The target is a COMM domain-containing protein from a nematode of the family Panagrolaimidae, and the sequence used here may be one domain of it. The site is a broad surface where helices, strands and loops meet, mixing hydrophobic and polar side chains.

Target sequence: MSAFSLSPGSKRGIQLIQQIPASKLIKISESILSNLPSTKIPSALEKDPSISNESNLSNAEFTLAVKTLISLWKQVVFHAMKPGDFQNELEGLEFNQGCIDSLVQFWTSNGEATLSRLRSRSCSGVPEFKELNWGIAIERANTFEPKKREVKAMIAIDTSDGKKFTKLNFEQLQKLHYDLQTVQNRMDSITR

The starting design, a 64-residue minibinder: SRVRRIRIEIVFDDDDEDIVAAFAAFFYHFASRSPHVRSLLILGGRDDDGRLVLYVDIRFREPN

Here is the predicted structure of the unmutated complex.
Amino acid sequence: MSAFSLSPGSKRGIQLIQQIPASKLIKISESILSNLPSTKIPSALEKDPSISNESNLSNAEFTLAVKTLISLWKQVVFHAMKPGDFQNELEGLEFNQGCIDSLVQFWTSNGEATLSRLRSRSCSGVPEFKELNWGIAIERANTFEPKKREVKAMIAIDTSDGKKFTKLNFEQLQKLHYDLQTVQNRMDSITR
Amino acid sequence: SRVRRIRIEIVFDDDDEDIVAAFAAFFYHFASRSPHVRSLLILGGRDDDGRLVLYVDIRFREPN
């Protein structure tokens, strides 16, 4: 994945990020990077509502800015962006130079430590896996058009933080199967 | 014949970030059962349509 991509709502998030003072922006970024691979807003930020007062943003605006910043840091980390490339991407997203300087300096100072931590075979902050179960469900669309019945896989993952559910359509399930089989085949090939 | 890296991308229709964390937990468990996995990078994200995506990068040790 070479292109830096954000959701359609990212323009407003970017505008709001630029309204956050640099010292606070860096503190938020520290919390975000420490919280990875979790994509939830760090609890330290949720517990300190005074953060939004310093930025003159409403709670909703601050939440959107933080969510946008999480998206940005996830992409930076996954691509292991060099500081120069990060700067170029931020310029393409129309960040002002003061914000760019702050974010790039932060990444330059903290990037390698973050990448090293995330590349370990185990990572704190991720719940413990217990069990994966699945079943088949048939979903019927109720719309103005006749829609075909869709068969979905119901995936349940039991973790130390509770049981979580999602549905995969056939294409998604087929892709997951192939990806897991590829990893398993590689593991089996090495261990013979 | 050597595969050093496998990248996996899972797209979710649900907008529930807890499911991304659950799949991350699954992949950490799945991959850490092999001594030949050198590193595992797992991140959540969103695609161009705004759907939640899990990115998984598994790197393997070279055989001795």
């Amino acid at each position: 994945m070479s292109a830096f991509s954000l959701s359609p709502g990212s323009k407003r998030g970017i505008q709001l990020i630029q309204q956050i003072p640099a010292s606070k922006l860096i503190k938020i970024s520290e919390s975000i990077l420490s919280n990875l691979p979790s994509t939830k807003i760090p609890s330290a930020l949720e517990k300190d509502p005074s953060i939004s007062n310093e930025s003159n943003l409403s709670n909703a605006e601050f939440t959107l800015a933080v969510k946008t910043l999480i998206s940005l840091w996830k992409q930076v980390v996954f691509h292991a962006m060099k500081p120069g490339d990060f700067q170029n991407e931020l310029e393409g997203l129309e960040f002002n130079q003061g914000c760019i300087d702050s974010l790039v300096q932060f990444w330059t100072s903290n990037g390698e430590a973050t990448l090293s931590r995330l590349r370990s075979r185990s990572c704190s902050g991720v719940p413990e896996f217990k069990e994966l179960n699945w079943g088949i469900a048939i979903e019927r669309a109720n719309t103005f058009e006749p829609k075909k019945r869709e068969v979905k896989a119901m995936i349940a993952i039991d973790t130390s933080d509770g049981k979580k559910f999602t549905k995969l359509n056939f294409e998604q399930l087929q892709k997951l199967h192939y990806d897991l089989q590829t990893v398993q085949n590689r593991m089996d090939s090495i261990t013979r | 014949s050597r595969v050093r890296r496998i990248r996996i991308e899972i797209v979710f229709d649900d907008d529930d970030e807890d499911i991304v964390a659950a799949f991350a937990a699954f992949f950490y468990h799945f991959a850490s059962r092999s001594p030949h996995v050198r590193s595992l990078l797992i991140l959540g994200g969103r695609d161009d349509d705004g759907r939640l995506v899990l990115y998984v990068d598994i790197r393997f040790r070279e055989p001795n």

All structures and binding effects here are computed rather than measured, so they may be mistaken. Each variant mutates the best binder so far, called the reference. The first reference is the starting design, which the model cannot place on the target with confidence.

H29Q/L41D, in the binder's helix and second strand, may make it less potent at binding than the reference, the prediction suggests. Neither design docks reliably, so contacts cannot explain why.

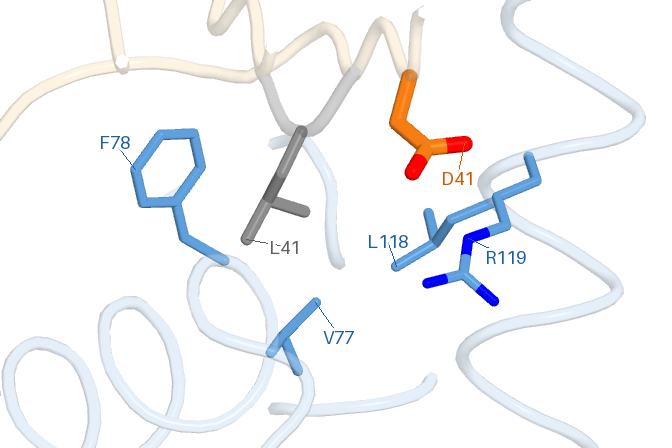
L41D near target V77, F78, L118 and R119, with the old side chain in gray, the new one in orange and target residues in blue. In every panel, a dashed line is a polar contact in that particular model; a bond that most other predictions lack is treated as absent in the text.

In the model, F60Y renders the binder less sticky toward the target. The mutation adds a hydroxyl to a ring on the third strand, but the binder's placement remains too uncertain to say what it meets.

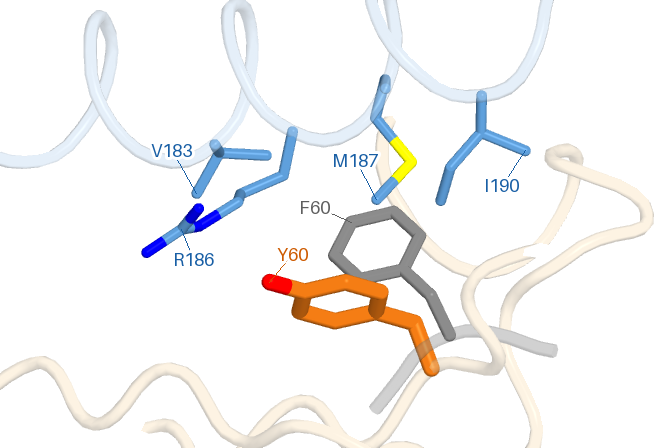
F60Y with target V183, R186, M187 and I190.

F12V/R33K appears to have little effect on predicted binding. It shrinks a first-strand side chain and swaps one positive residue for another in the helix, still without a dependable pose.

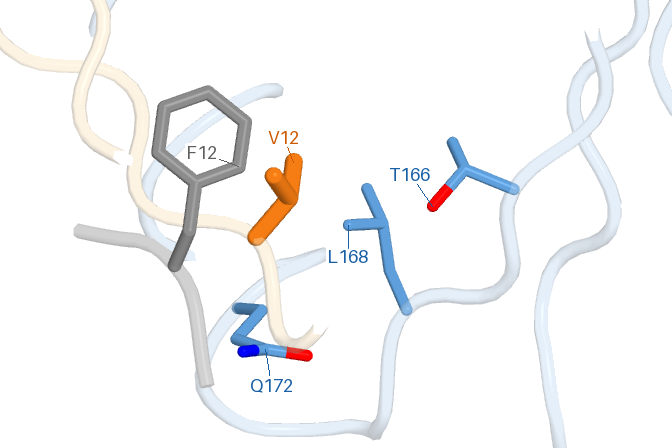
F12V with target T166, L168 and Q172.

According to the prediction, the D18E variant binds worse than the reference. This helix residue keeps its charge and grows by one carbon, and there are no trustworthy contacts to account for the drop.

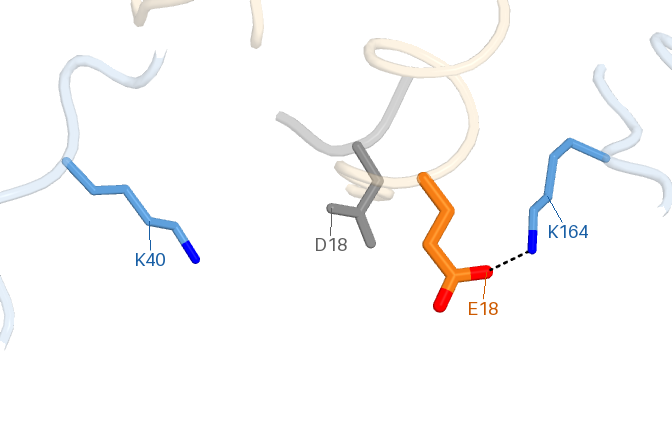
D18E with target K40 and K164.

The Y55N change leaves computed affinity about where it was. Trading a third-strand aromatic ring for a small amide does not settle the binder on the target, and the starting design remains the reference.

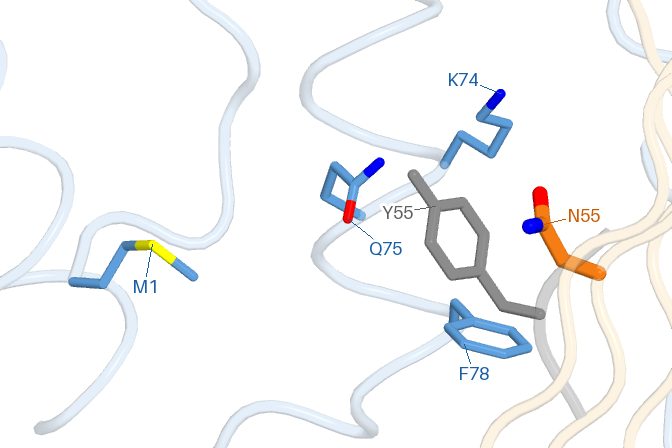
Y55N with target M1, K74, Q75 and F78.

I42H is predicted to make the binder far more potent at binding, and becomes the reference. With a polar ring replacing a hydrophobic side chain on the second strand, the binder now docks confidently. Yet H42 only grazes target P37 and V126, too little to explain so large a gain. It may act indirectly, by favoring one arrangement of the binder over others.

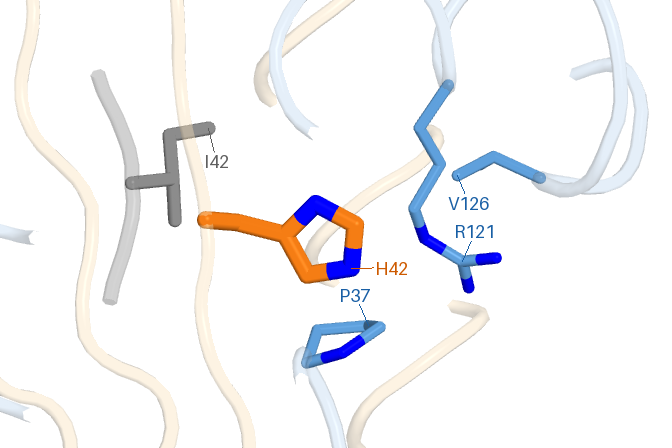
I42H with target P37, R121 and V126.

As modelled, D48E leaves the binder about as sticky as before. The loop aspartate rests against target S7 and hydrogen-bonds to it, whereas glutamate merely brushes target S5. Binder D57 also loses contact with target F78, so these interactions seem dispensable.

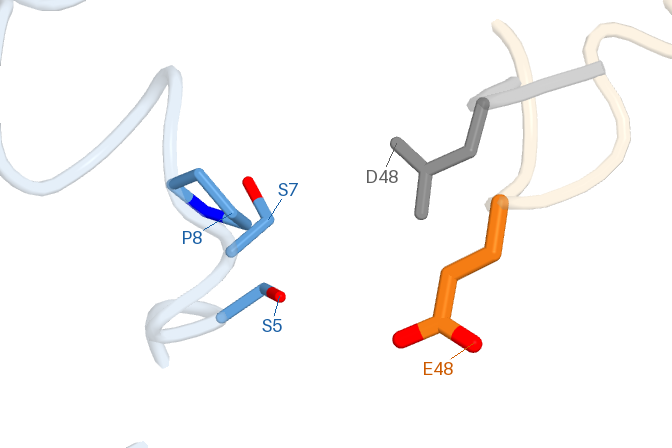
D48E with target S5, S7 and P8.

F23D appears to impair predicted binding severely. In the reference, F23 reaches from the binder's helix to I155, I157 and T166 on the target's strands. With aspartate there, the model can no longer place the binder reliably. The likely reason is that this largely hydrophobic patch loses its covering ring and is offered a charge that is costly to bury.

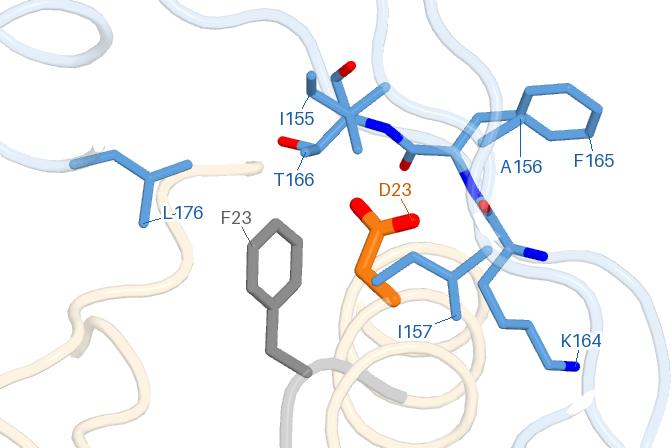
F23D, with the variant laid onto the earlier design's pose, near target I155, I157, T166 and L176.

The R7W variant is predicted to bind much like the reference. On the first strand, arginine lies against target F78 and H79 and hydrogen-bonds to the latter, while tryptophan keeps only F78. Elsewhere, binder A21 and F30 pick up target P127 and Q184 respectively, and binder D14 stops packing against target T166. The gains and losses may simply cancel.

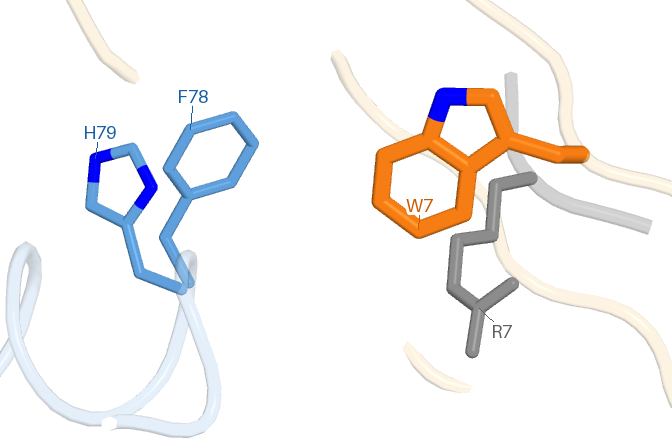
R7W with target F78 and H79.

Within the binder's helix, the H29E change decreases computed affinity. Both side chains sit against target F129, but in the variant, binder F26 and F30 lose their hold on target L180. The cost may therefore come from disturbed hydrophobic packing next door.

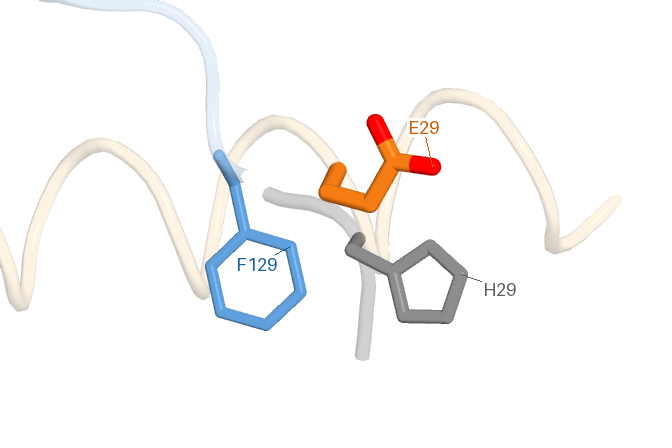
H29E with target F129.

F23W/H36A is expected to make the binder more potent at binding, and both mutations are carried forward. Tryptophan keeps the phenylalanine's contacts with target I155, I157 and T166, extends to L176 and adds a hydrogen bond to T166. In a binder loop, A36 touches target M187 as well as the I190 that histidine reached.

Binder Y28, P35 and F60 also gain target R121, T191 and V183 respectively, while hydrogen bonds from binder V11 to target Q172 and from binder D14 to target T166 disappear. A larger ring with a hydrogen-bond donor plausibly suits the patch, but neither mutation is tested alone, so the credit cannot be divided.

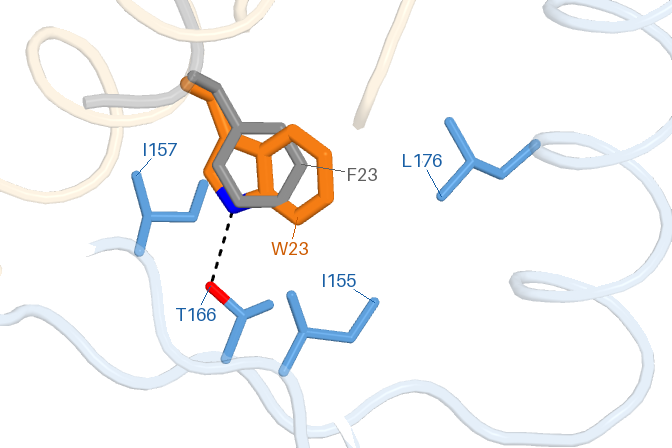
F23W with target I155, I157, T166 and L176.

In the prediction, I6Q makes the binder neither much more nor much less sticky. The first-strand isoleucine meets target T182, V183 and R186, and glutamine retains only V183. New hydrogen bonds from the backbone of binder R5, V11 and L40 to target R186, Q172 and S120 may make up the difference.

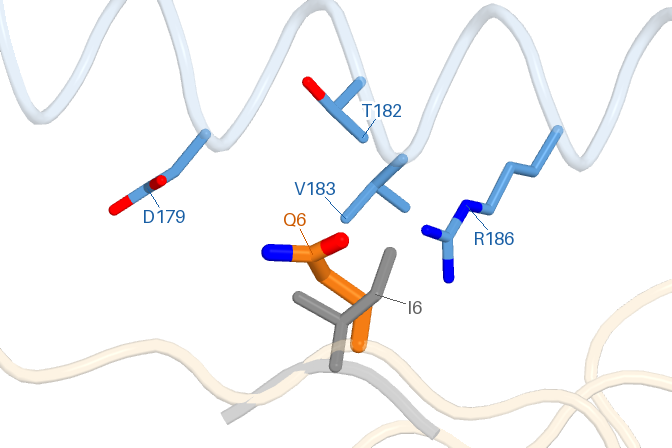
I6Q with target D179, T182, V183 and R186.

L41R appears to improve modelled binding, and joins the reference. The second-strand leucine nestles against target F78, L118 and R119, while arginine only skims V77, F78 and L115. A salt bridge between binder E17 and target K40 goes too, as does the contact of binder Y28 with target R121, so packing does not explain the gain. One possible contribution is that binder R5 no longer sits close to target R119, easing repulsion between two positive charges.

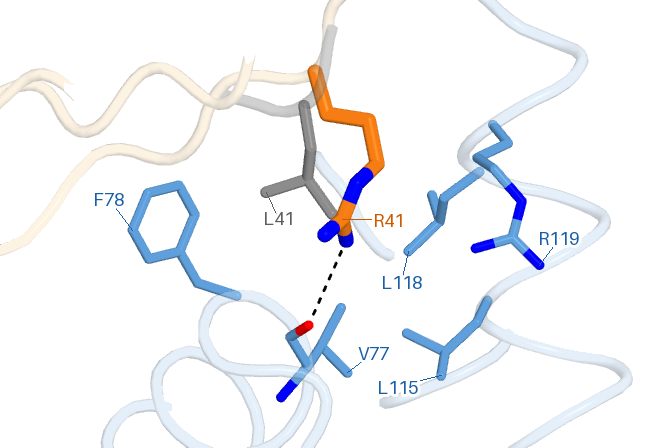
L41R with target V77, F78, L115, L118 and R119.

According to the model, the Y28I variant binds about as well as the reference. The helix tyrosine spans target S122, C123 and V126, whereas isoleucine reaches only V126, and binder D57 loses target F78. Broad coverage of this target loop seems optional.

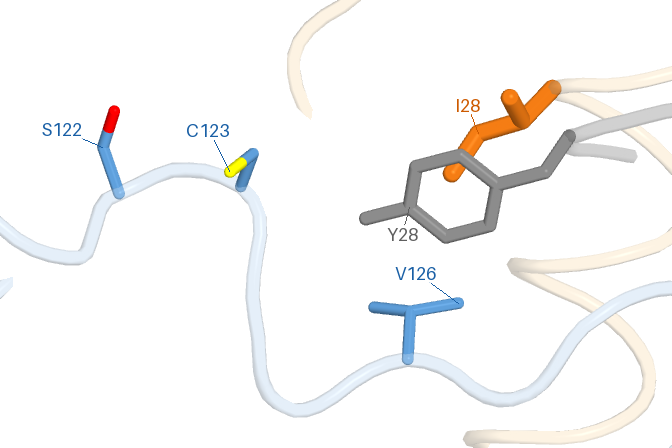
Y28I with target S122, C123 and V126.

The S34A/F60L change lowers predicted affinity. The loop serine leans on target M187, while alanine makes only glancing contact with it and V183. On the third strand, leucine keeps target V183 and R186 but misses the I190 that phenylalanine reached. Binder F30, P35 and A36 also lose target M187, T191 and I190 respectively. Looser packing along this target helix probably outweighs new contacts from binder I19 and A24 to target T166 and V126, though either mutation could be responsible.

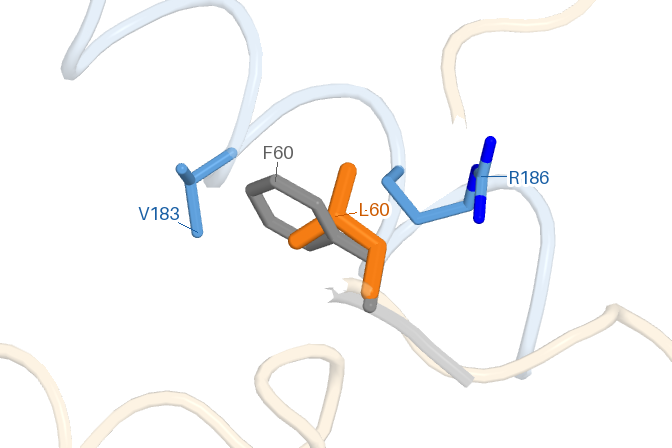
F60L, with the old binder laid onto the new pose, near target V183 and R186.

R41I/H42F may leave the binder less potent at binding, going by the prediction. Isoleucine packs against target L118 and R119, in place of arginine's faint contacts. Phenylalanine, like histidine, hardly reaches target V126, and it also brushes P37. Binder D14 and F27 gain target T166 and L176, so the contacts offer no clear reason for the decline. It does echo the earlier single mutations, in which arginine and histidine beat hydrophobic residues on this strand.

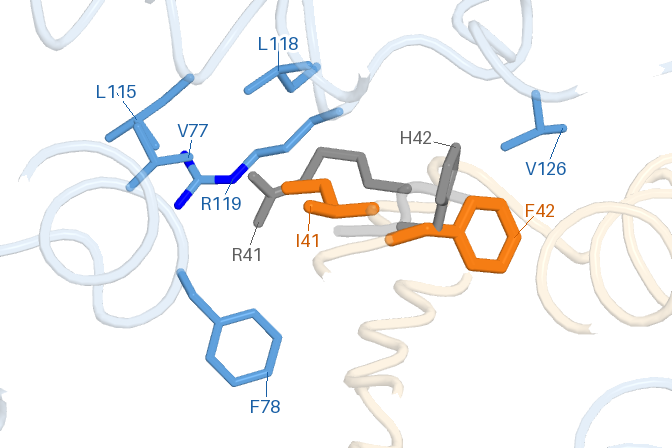
R41I/H42F with target V77, F78, L115, L118, R119 and V126.

In the model, Y28H/Y55D leaves the binder's stickiness about the same. Histidine keeps target V126 but gives up S122 and C123, and aspartate lies against target F78 as the tyrosine did. This agrees with the earlier signs that neither tyrosine is essential.

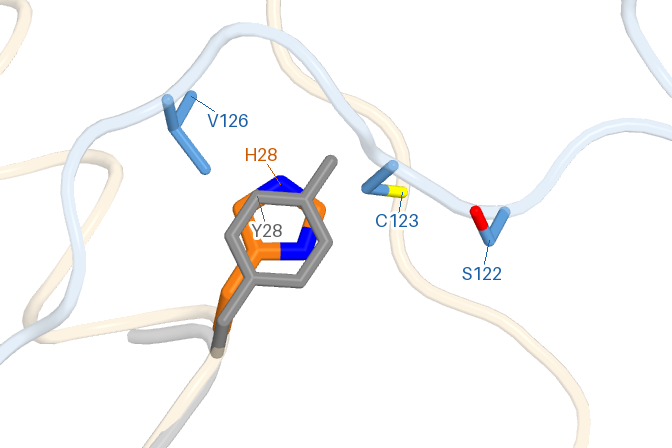
Y28H with target S122, C123 and V126.

The best design overall carries F23W/H36A/L41R/I42H. It has a confidently modelled interface and is predicted to bind far better than the start.

Final sequence: SRVRRIRIEIVFDDDDEDIVAAWAAFFYHFASRSPAVRSLRHLGGRDDDGRLVLYVDIRFREPN

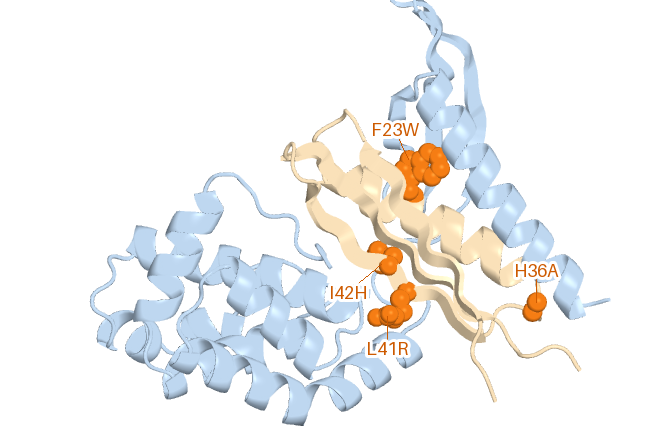
The whole final complex, with the target in pale blue, the binder in pale orange and the side chains that differ from the start as orange spheres.

For this target, the predictions favor a binder helix with a large aromatic face. At binder position 23, a bulky ring covers target I155, I157 and T166, with tryptophan also reaching L176. Binder F26, F27 and F30 gather around target L180, while binder A25, F26 and H29 meet target F129. Binder F60 and the loop from S34 to V37, with alanine at 36, continue the packing over target V183, M187 and I190. Polar links accompany this core, including a salt bridge from binder D18 to target K164.

On the binder's second strand, the predictions favor histidine at 42 and arginine at 41 over the hydrophobic residues tried, although neither makes much direct contact. Binder positions 6, 7, 28, 48 and 55 tolerate the substitutions tested. What the predictions disfavor most is aspartate at binder position 23. They also argue against glutamate at 29, against trimming 34 and 60 together and, on the weaker evidence of designs without a reliable pose, against F60Y, D18E and H29Q/L41D.